The binder covers a surface of a SnoaL-like protein from Pseudonocardia that is built largely from β-strands and bordered by helices and loops. Aliphatic and aromatic side chains line the strands, with charged groups scattered around them. The binder is a 90-residue miniprotein with three helices and an arginine-rich tail. All structures and binding effects described here are computed by a model, and none is measured.

Target sequence: MTTLREHPNAVLVRERFAALNAGDVAPFYDAVREDFHNVNDIGAGPWHENHGRDAFFGFFADFAGLFDDEPFGQEVLDVLGWDDRVLTIVRETGVAQGQRFDNRALYVLGVDPDGRYTSLYTTDMDQETIRRFWAGVALPASAPAWDGAAVV

Starting binder sequence: PDELIEELFEFLMSQLDTALEFVEESGSDDSDDIREELEELKRELEEIEEEAEDGDPDDDEIADALLVVIMRIPRFRRRHRIPRRRYRRR

At the start, the binder's first helix lies against target I89, L106 and M125, while its third helix runs from target L4 past W82 and V108 to Y121. Each candidate makes one swap in the binder and is compared with the working design, the best sequence up to that point.

## Candidate 1: I82->F

Binding-wise, the I82->F variant is predicted to be greatly improved. Neither side chain makes a lasting contact with the target from this binder loop. The binder does reposition, bringing its A63 against target W82 and its I70 against target L106, while losing interactions that include the salt bridge from binder D60 to target R5. The benefit may therefore be indirect, arising from how the binder sits. The swap is carried forward.

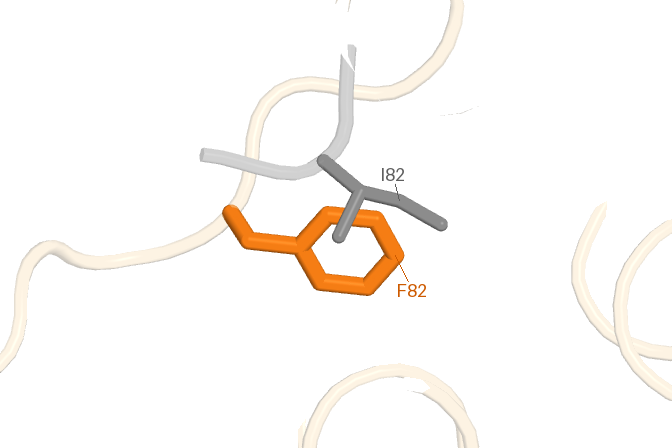
I82->F, with the old binder overlaid on the new pose and no target residue near enough to draw; close-ups show old side chains in gray, new ones in orange and target residues in blue. Here and below, any dashes link polar atoms that lie close in one sampled model; the description keeps to bonds found in a majority of the models.

## Candidate 2: L8->V

Incorporating L8->V is predicted to boost affinity. In the first helix, valine meets the same target residues as leucine, L106 and M125. The binder shifts, and its F11 regains a contact with target L106 that was lost in the previous step. A shorter hydrophobic side chain plausibly lets the helix settle more closely on this nonpolar patch. The working design now carries both I82->F and L8->V.

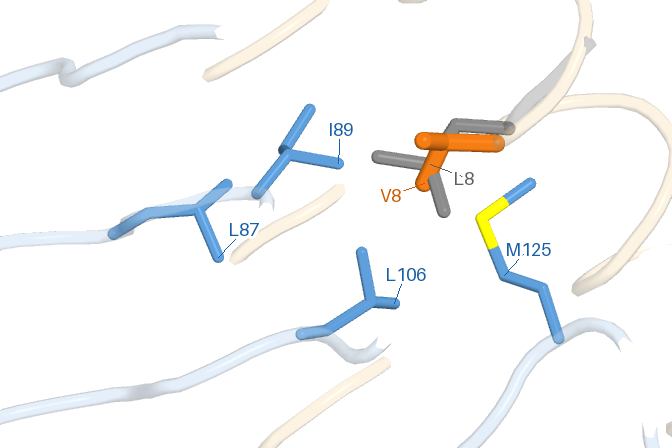
L8->V with target L87, I89, L106 and M125.

## Candidate 3: Y87->F

With Y87->F included, the binder is expected to track the working design closely. In the binder's tail, tyrosine lies against target I42, R131, A149 and A150 and hydrogen-bonds to R131 and the G148 backbone. Phenylalanine loses those bonds but stays beside R131 and meets target W134 and W146. The new aromatic contacts may offset the losses. Y87 is retained.

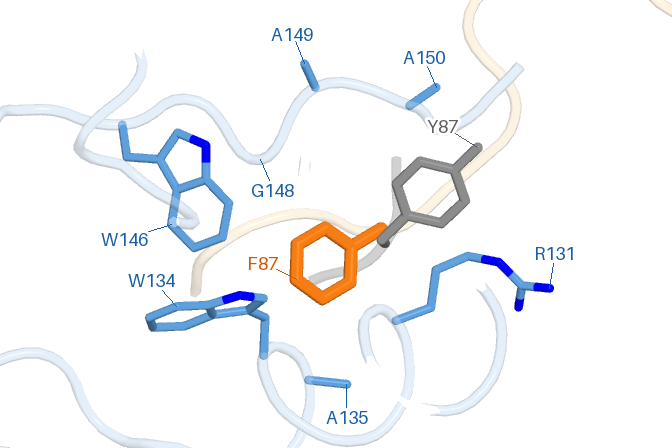
Y87->F with target R131, W134, W146 and neighboring residues.

## Candidate 4: F11->W

F11->W weakens predicted binding. Tryptophan keeps this first-helix position's contacts with target L106, D124 and M125, and adds T123 and a hydrogen bond to the M125 backbone. However, the binder moves, separating its D59 from target R5 and its D60 from target T3. The larger ring seems to gain local contacts at the expense of the overall fit, and F11 stays.

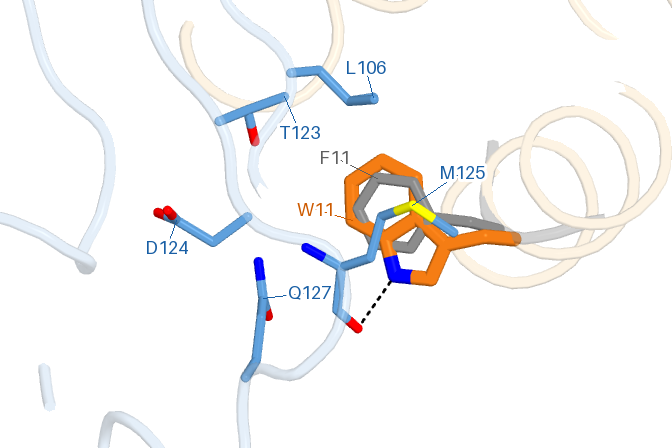
F11->W with target L106, T123, D124, M125 and Q127.

## Candidate 5: R78->L

In modelled binding, the R78->L variant is essentially unchanged. The arginine, in the third helix, only grazes target V39, and leucine finds no stable partner. Although the binder shifts, a side chain so peripheral probably has little to lose. The swap is not adopted.

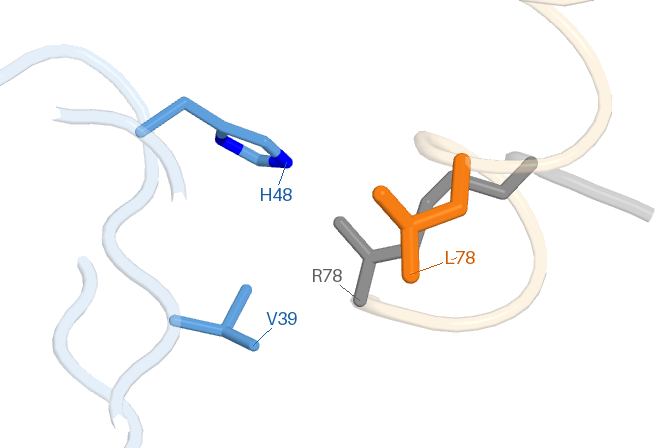
R78->L with target V39 and H48.

## Candidate 6: L67->Y

Introducing L67->Y is predicted to reduce affinity sharply. Leucine sits midway along the third helix, among target W82, R85 and V108. Tyrosine keeps the latter two but loses W82, and the displaced binder gives up the hydrogen bond from its D60 to the backbone of target L4. A long, rigid ring appears to fit this space poorly, so L67 remains.

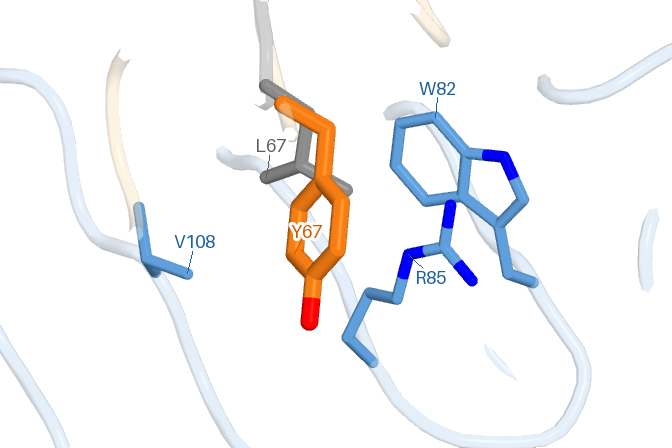
L67->Y with target W82, R85 and V108.

## Candidate 7: D64->S

As long as D64->S is the only change, the binder is predicted to keep pace with the working design. Serine preserves the aspartate's hydrogen bond from the third helix to target W82 and also rests against the ring, though binder A63 loses its own contact there. This suggests that a small polar group suffices without the negative charge. D64 is kept.

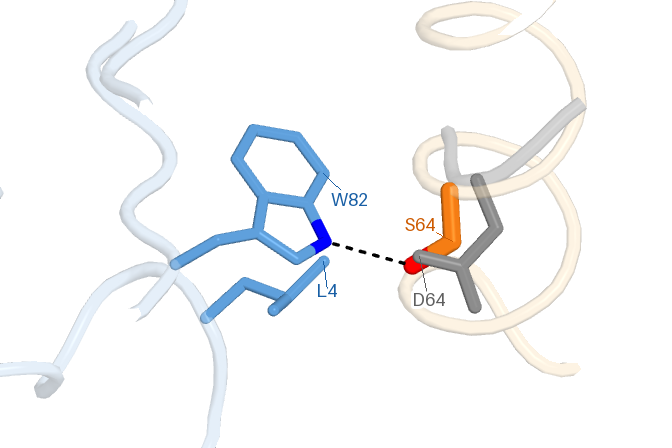
D64->S with target L4 and W82.

## Candidate 8: P74->T

P74->T weakens binding in the model. Like proline, threonine touches target Y121 from the third helix, and it adds a hydrogen bond to target T123. Yet the binder realigns, losing the contacts of its F11 with target L106, its D59 with target R5 and its D60 with target T3. The new bond apparently does not make up for these losses, and the swap is dropped.

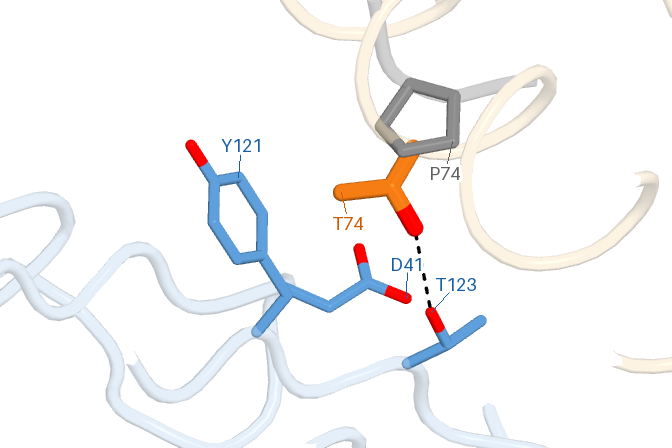
P74->T with target D41, Y121 and T123.

## Candidate 9: P74->R

Binding-wise, the P74->R variant is predicted to be about the same. Arginine maintains the contact with target Y121 and the binder stays in place, although its I70 parts from target L106. Proline is thus not essential, and the threonine result may reflect the realignment that came with it. The working design keeps P74.

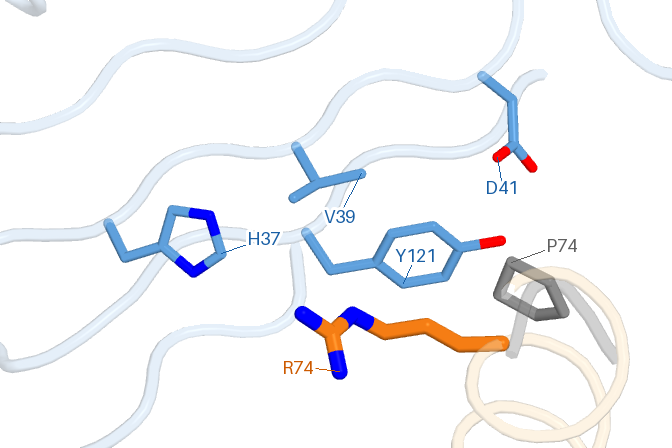
P74->R with target H37, V39, D41 and Y121.

## Candidate 10: F82->N

Incorporating F82->N is not expected to alter affinity appreciably. In the working design, this loop phenylalanine merely brushes target V151 and V152, and asparagine makes no lasting contact as the binder shifts. The earlier gain at this position therefore seems not to need an aromatic ring. Removing isoleucine may be what matters, though the contacts cannot establish this. F82 stays.

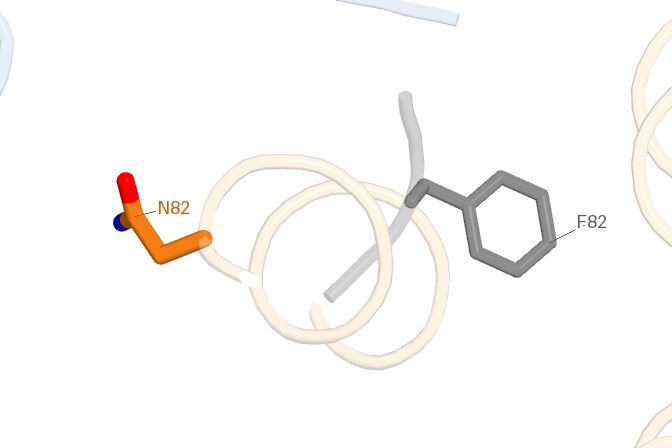
F82->N, with the old binder overlaid on the new pose and no target residue near enough to draw.

## Candidate 11: D60->I

With D60->I included, the binder is predicted to fall far short of the working design. From the start of the third helix, aspartate nestles against target T3 and L4 and hydrogen-bonds to the L4 backbone. A carboxylate suits the exposed backbone amides at the beginning of a target helix, whereas isoleucine cannot accept a hydrogen bond and hardly reaches L4. The binder moves, also breaking the links from its D59 to target R5 and its D64 to target W82. D60 likely serves as an anchor and is retained.

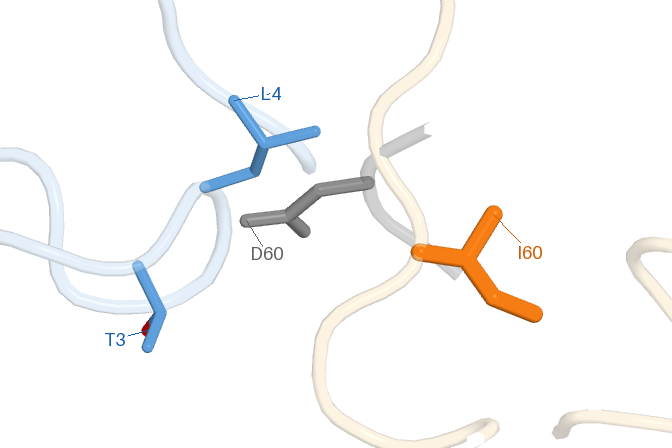
D60->I with target T3 and L4.

## Candidate 12: P1->E

P1->E lowers predicted affinity. Neither residue engages the target steadily from the binder's N-terminus, but binder D59 loses its salt bridge with target R5 and binder D60 loses contact with target T3. The contacts do not reveal how the swap causes this. It is discarded.

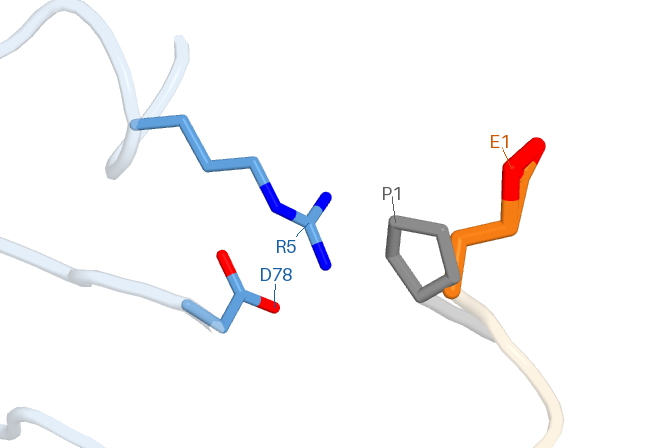
P1->E with target R5 and D78.

## Candidate 13: A63->G

In computed binding, the A63->G variant is impaired. Alanine's methyl group rests on target W82 from the third helix, while glycine only skims target M1, L4 and W82. Binder D59 trades target R5 for M1, and binder D60 loses its hydrogen bond to the target backbone. Glycine probably both leaves a gap and loosens the helix, so A63 stays.

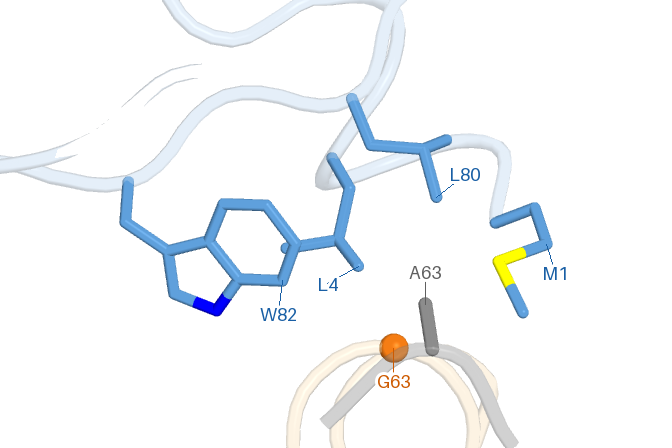
A63->G with target M1, L4, L80 and W82.

## Candidate 14: R84->V

Introducing R84->V is predicted to leave affinity much as it is. In the short strand of the binder's tail, arginine forms a salt bridge with target D147, hydrogen-bonds to the A149 backbone and lies along target A149, A150 and V151. Valine sustains none of this, while binder F11 picks up target Q127. The arginine's interactions may be worth less than they appear, as is common for exposed charges. The swap is not kept.

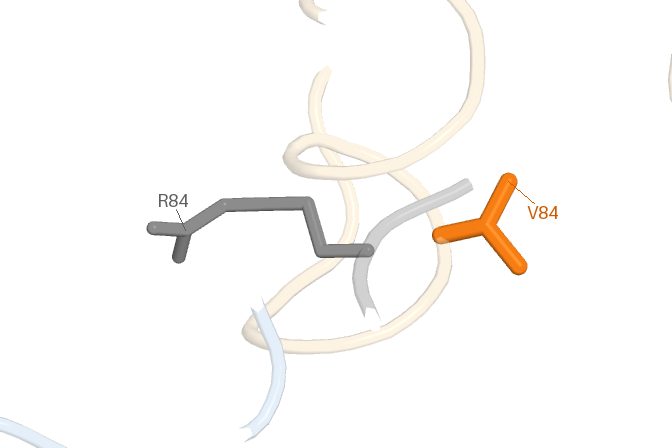
R84->V, with the old binder overlaid on the new pose and no target residue near enough to draw.

## Candidate 15: R84->H

Carrying R84->H, the binder is expected to match the working design closely. Histidine forgoes the salt bridge with target D147 and makes only glancing contact with target A149 and A150 as the binder shifts. This supports the inference that the side chain here contributes little. R84 remains.

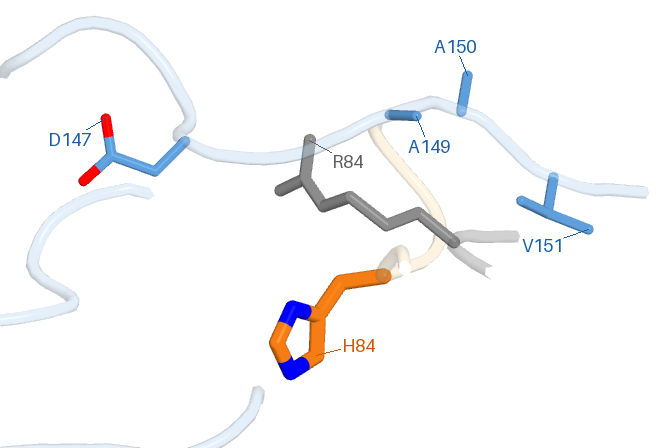
R84->H with target D147, A149, A150 and V151.

## Candidate 16: M71->Q

M71->Q weakens modelled binding. Methionine reaches from the third helix to target V108. Glutamine keeps that contact and adds a hydrogen bond to target R85, but it brings a polar amide next to a nonpolar valine. The cost of stripping water from that amide may exceed the value of the bond. M71 is retained.

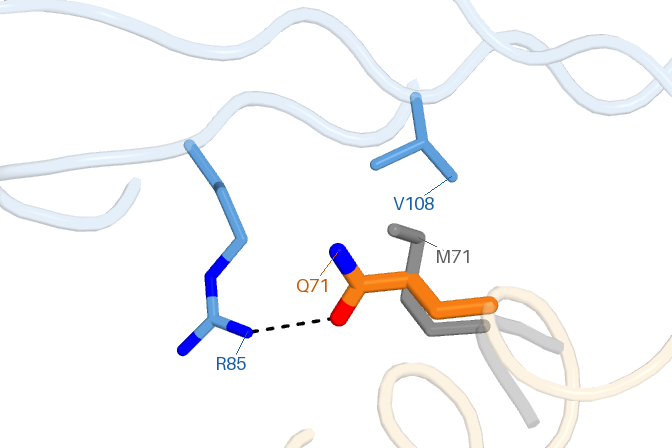
M71->Q with target R85 and V108.

## Candidate 17: L67->W

Binding-wise, the L67->W variant is predicted to be severely impaired. Like tyrosine, tryptophan contacts target R85 and V108 but loses leucine's contact with target W82. The binder is displaced, pulling its D59 from target R5 and its D60 from target T3. Both results point to a space too tight for a large ring, and L67 stays.

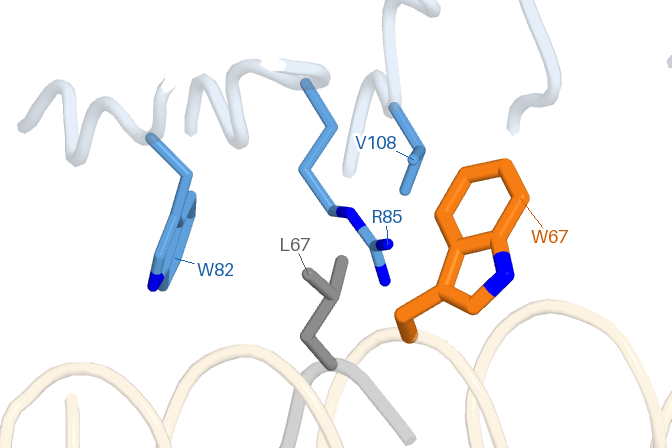
L67->W with target W82, R85 and V108.

## Candidate 18: R84->E

Incorporating R84->E is predicted to have little effect on affinity. Glutamate cannot pair with target D147 as arginine does, and it only brushes target A149. Tolerance of a reversed charge suggests that the tail's hold depends on other interactions, perhaps the backbone hydrogen bonds of neighboring binder residues. The swap is not adopted.

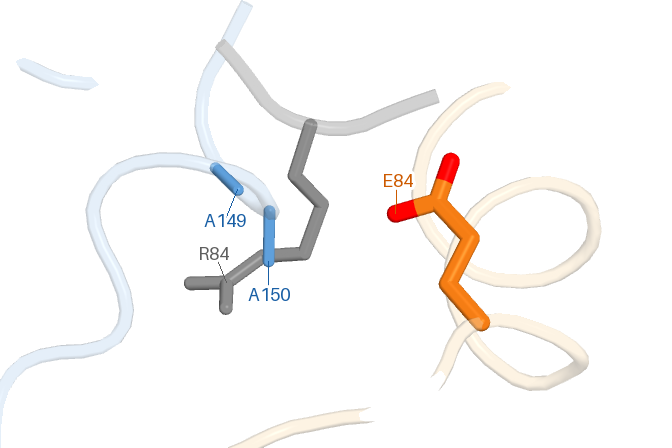
R84->E, with the old binder overlaid on the new pose, beside target A149 and A150.

The best design overall is candidate 2, which carries I82->F and L8->V. It is predicted to bind far better than the starting design, and its interface is modelled with confidence.

Final binder sequence: PDELIEEVFEFLMSQLDTALEFVEESGSDDSDDIREELEELKRELEEIEEEAEDGDPDDDEIADALLVVIMRIPRFRRRHRFPRRRYRRR

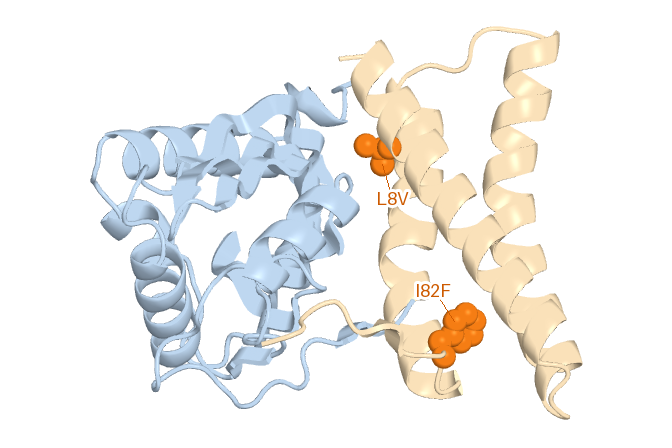
The final complex, with the target in pale blue, the binder in pale orange and the side chains that differ from the start as orange spheres.

Against this target, the predictions favor closely fitted hydrophobic side chains across the strands. On the binder's third helix, that means leucine at 67 among target W82, R85 and V108, alanine at 63 against W82, and a nonpolar residue such as methionine at 71 beside V108. On the first helix, valine at 8 and phenylalanine at 11 suit target L106 and M125. The polar anchor appears to be binder D60, which accepts a hydrogen bond from the backbone of target L4, probably aided by binder D59 pairing with target R5.

The predictions allow more freedom elsewhere in the binder: aspartate or serine at 64, proline or arginine at 74, either tested ring at 87, and varied side chains at 78 and 84. At 82, phenylalanine is favored over isoleucine, and asparagine does about as well as phenylalanine. They disfavor larger rings at 11 and 67, a hydrophobic replacement at 60, glycine at 63, glutamine at 71, threonine at 74 and glutamate at 1. An added hydrogen bond does not by itself improve predicted binding here, and the models favor preserving the seating of both helices.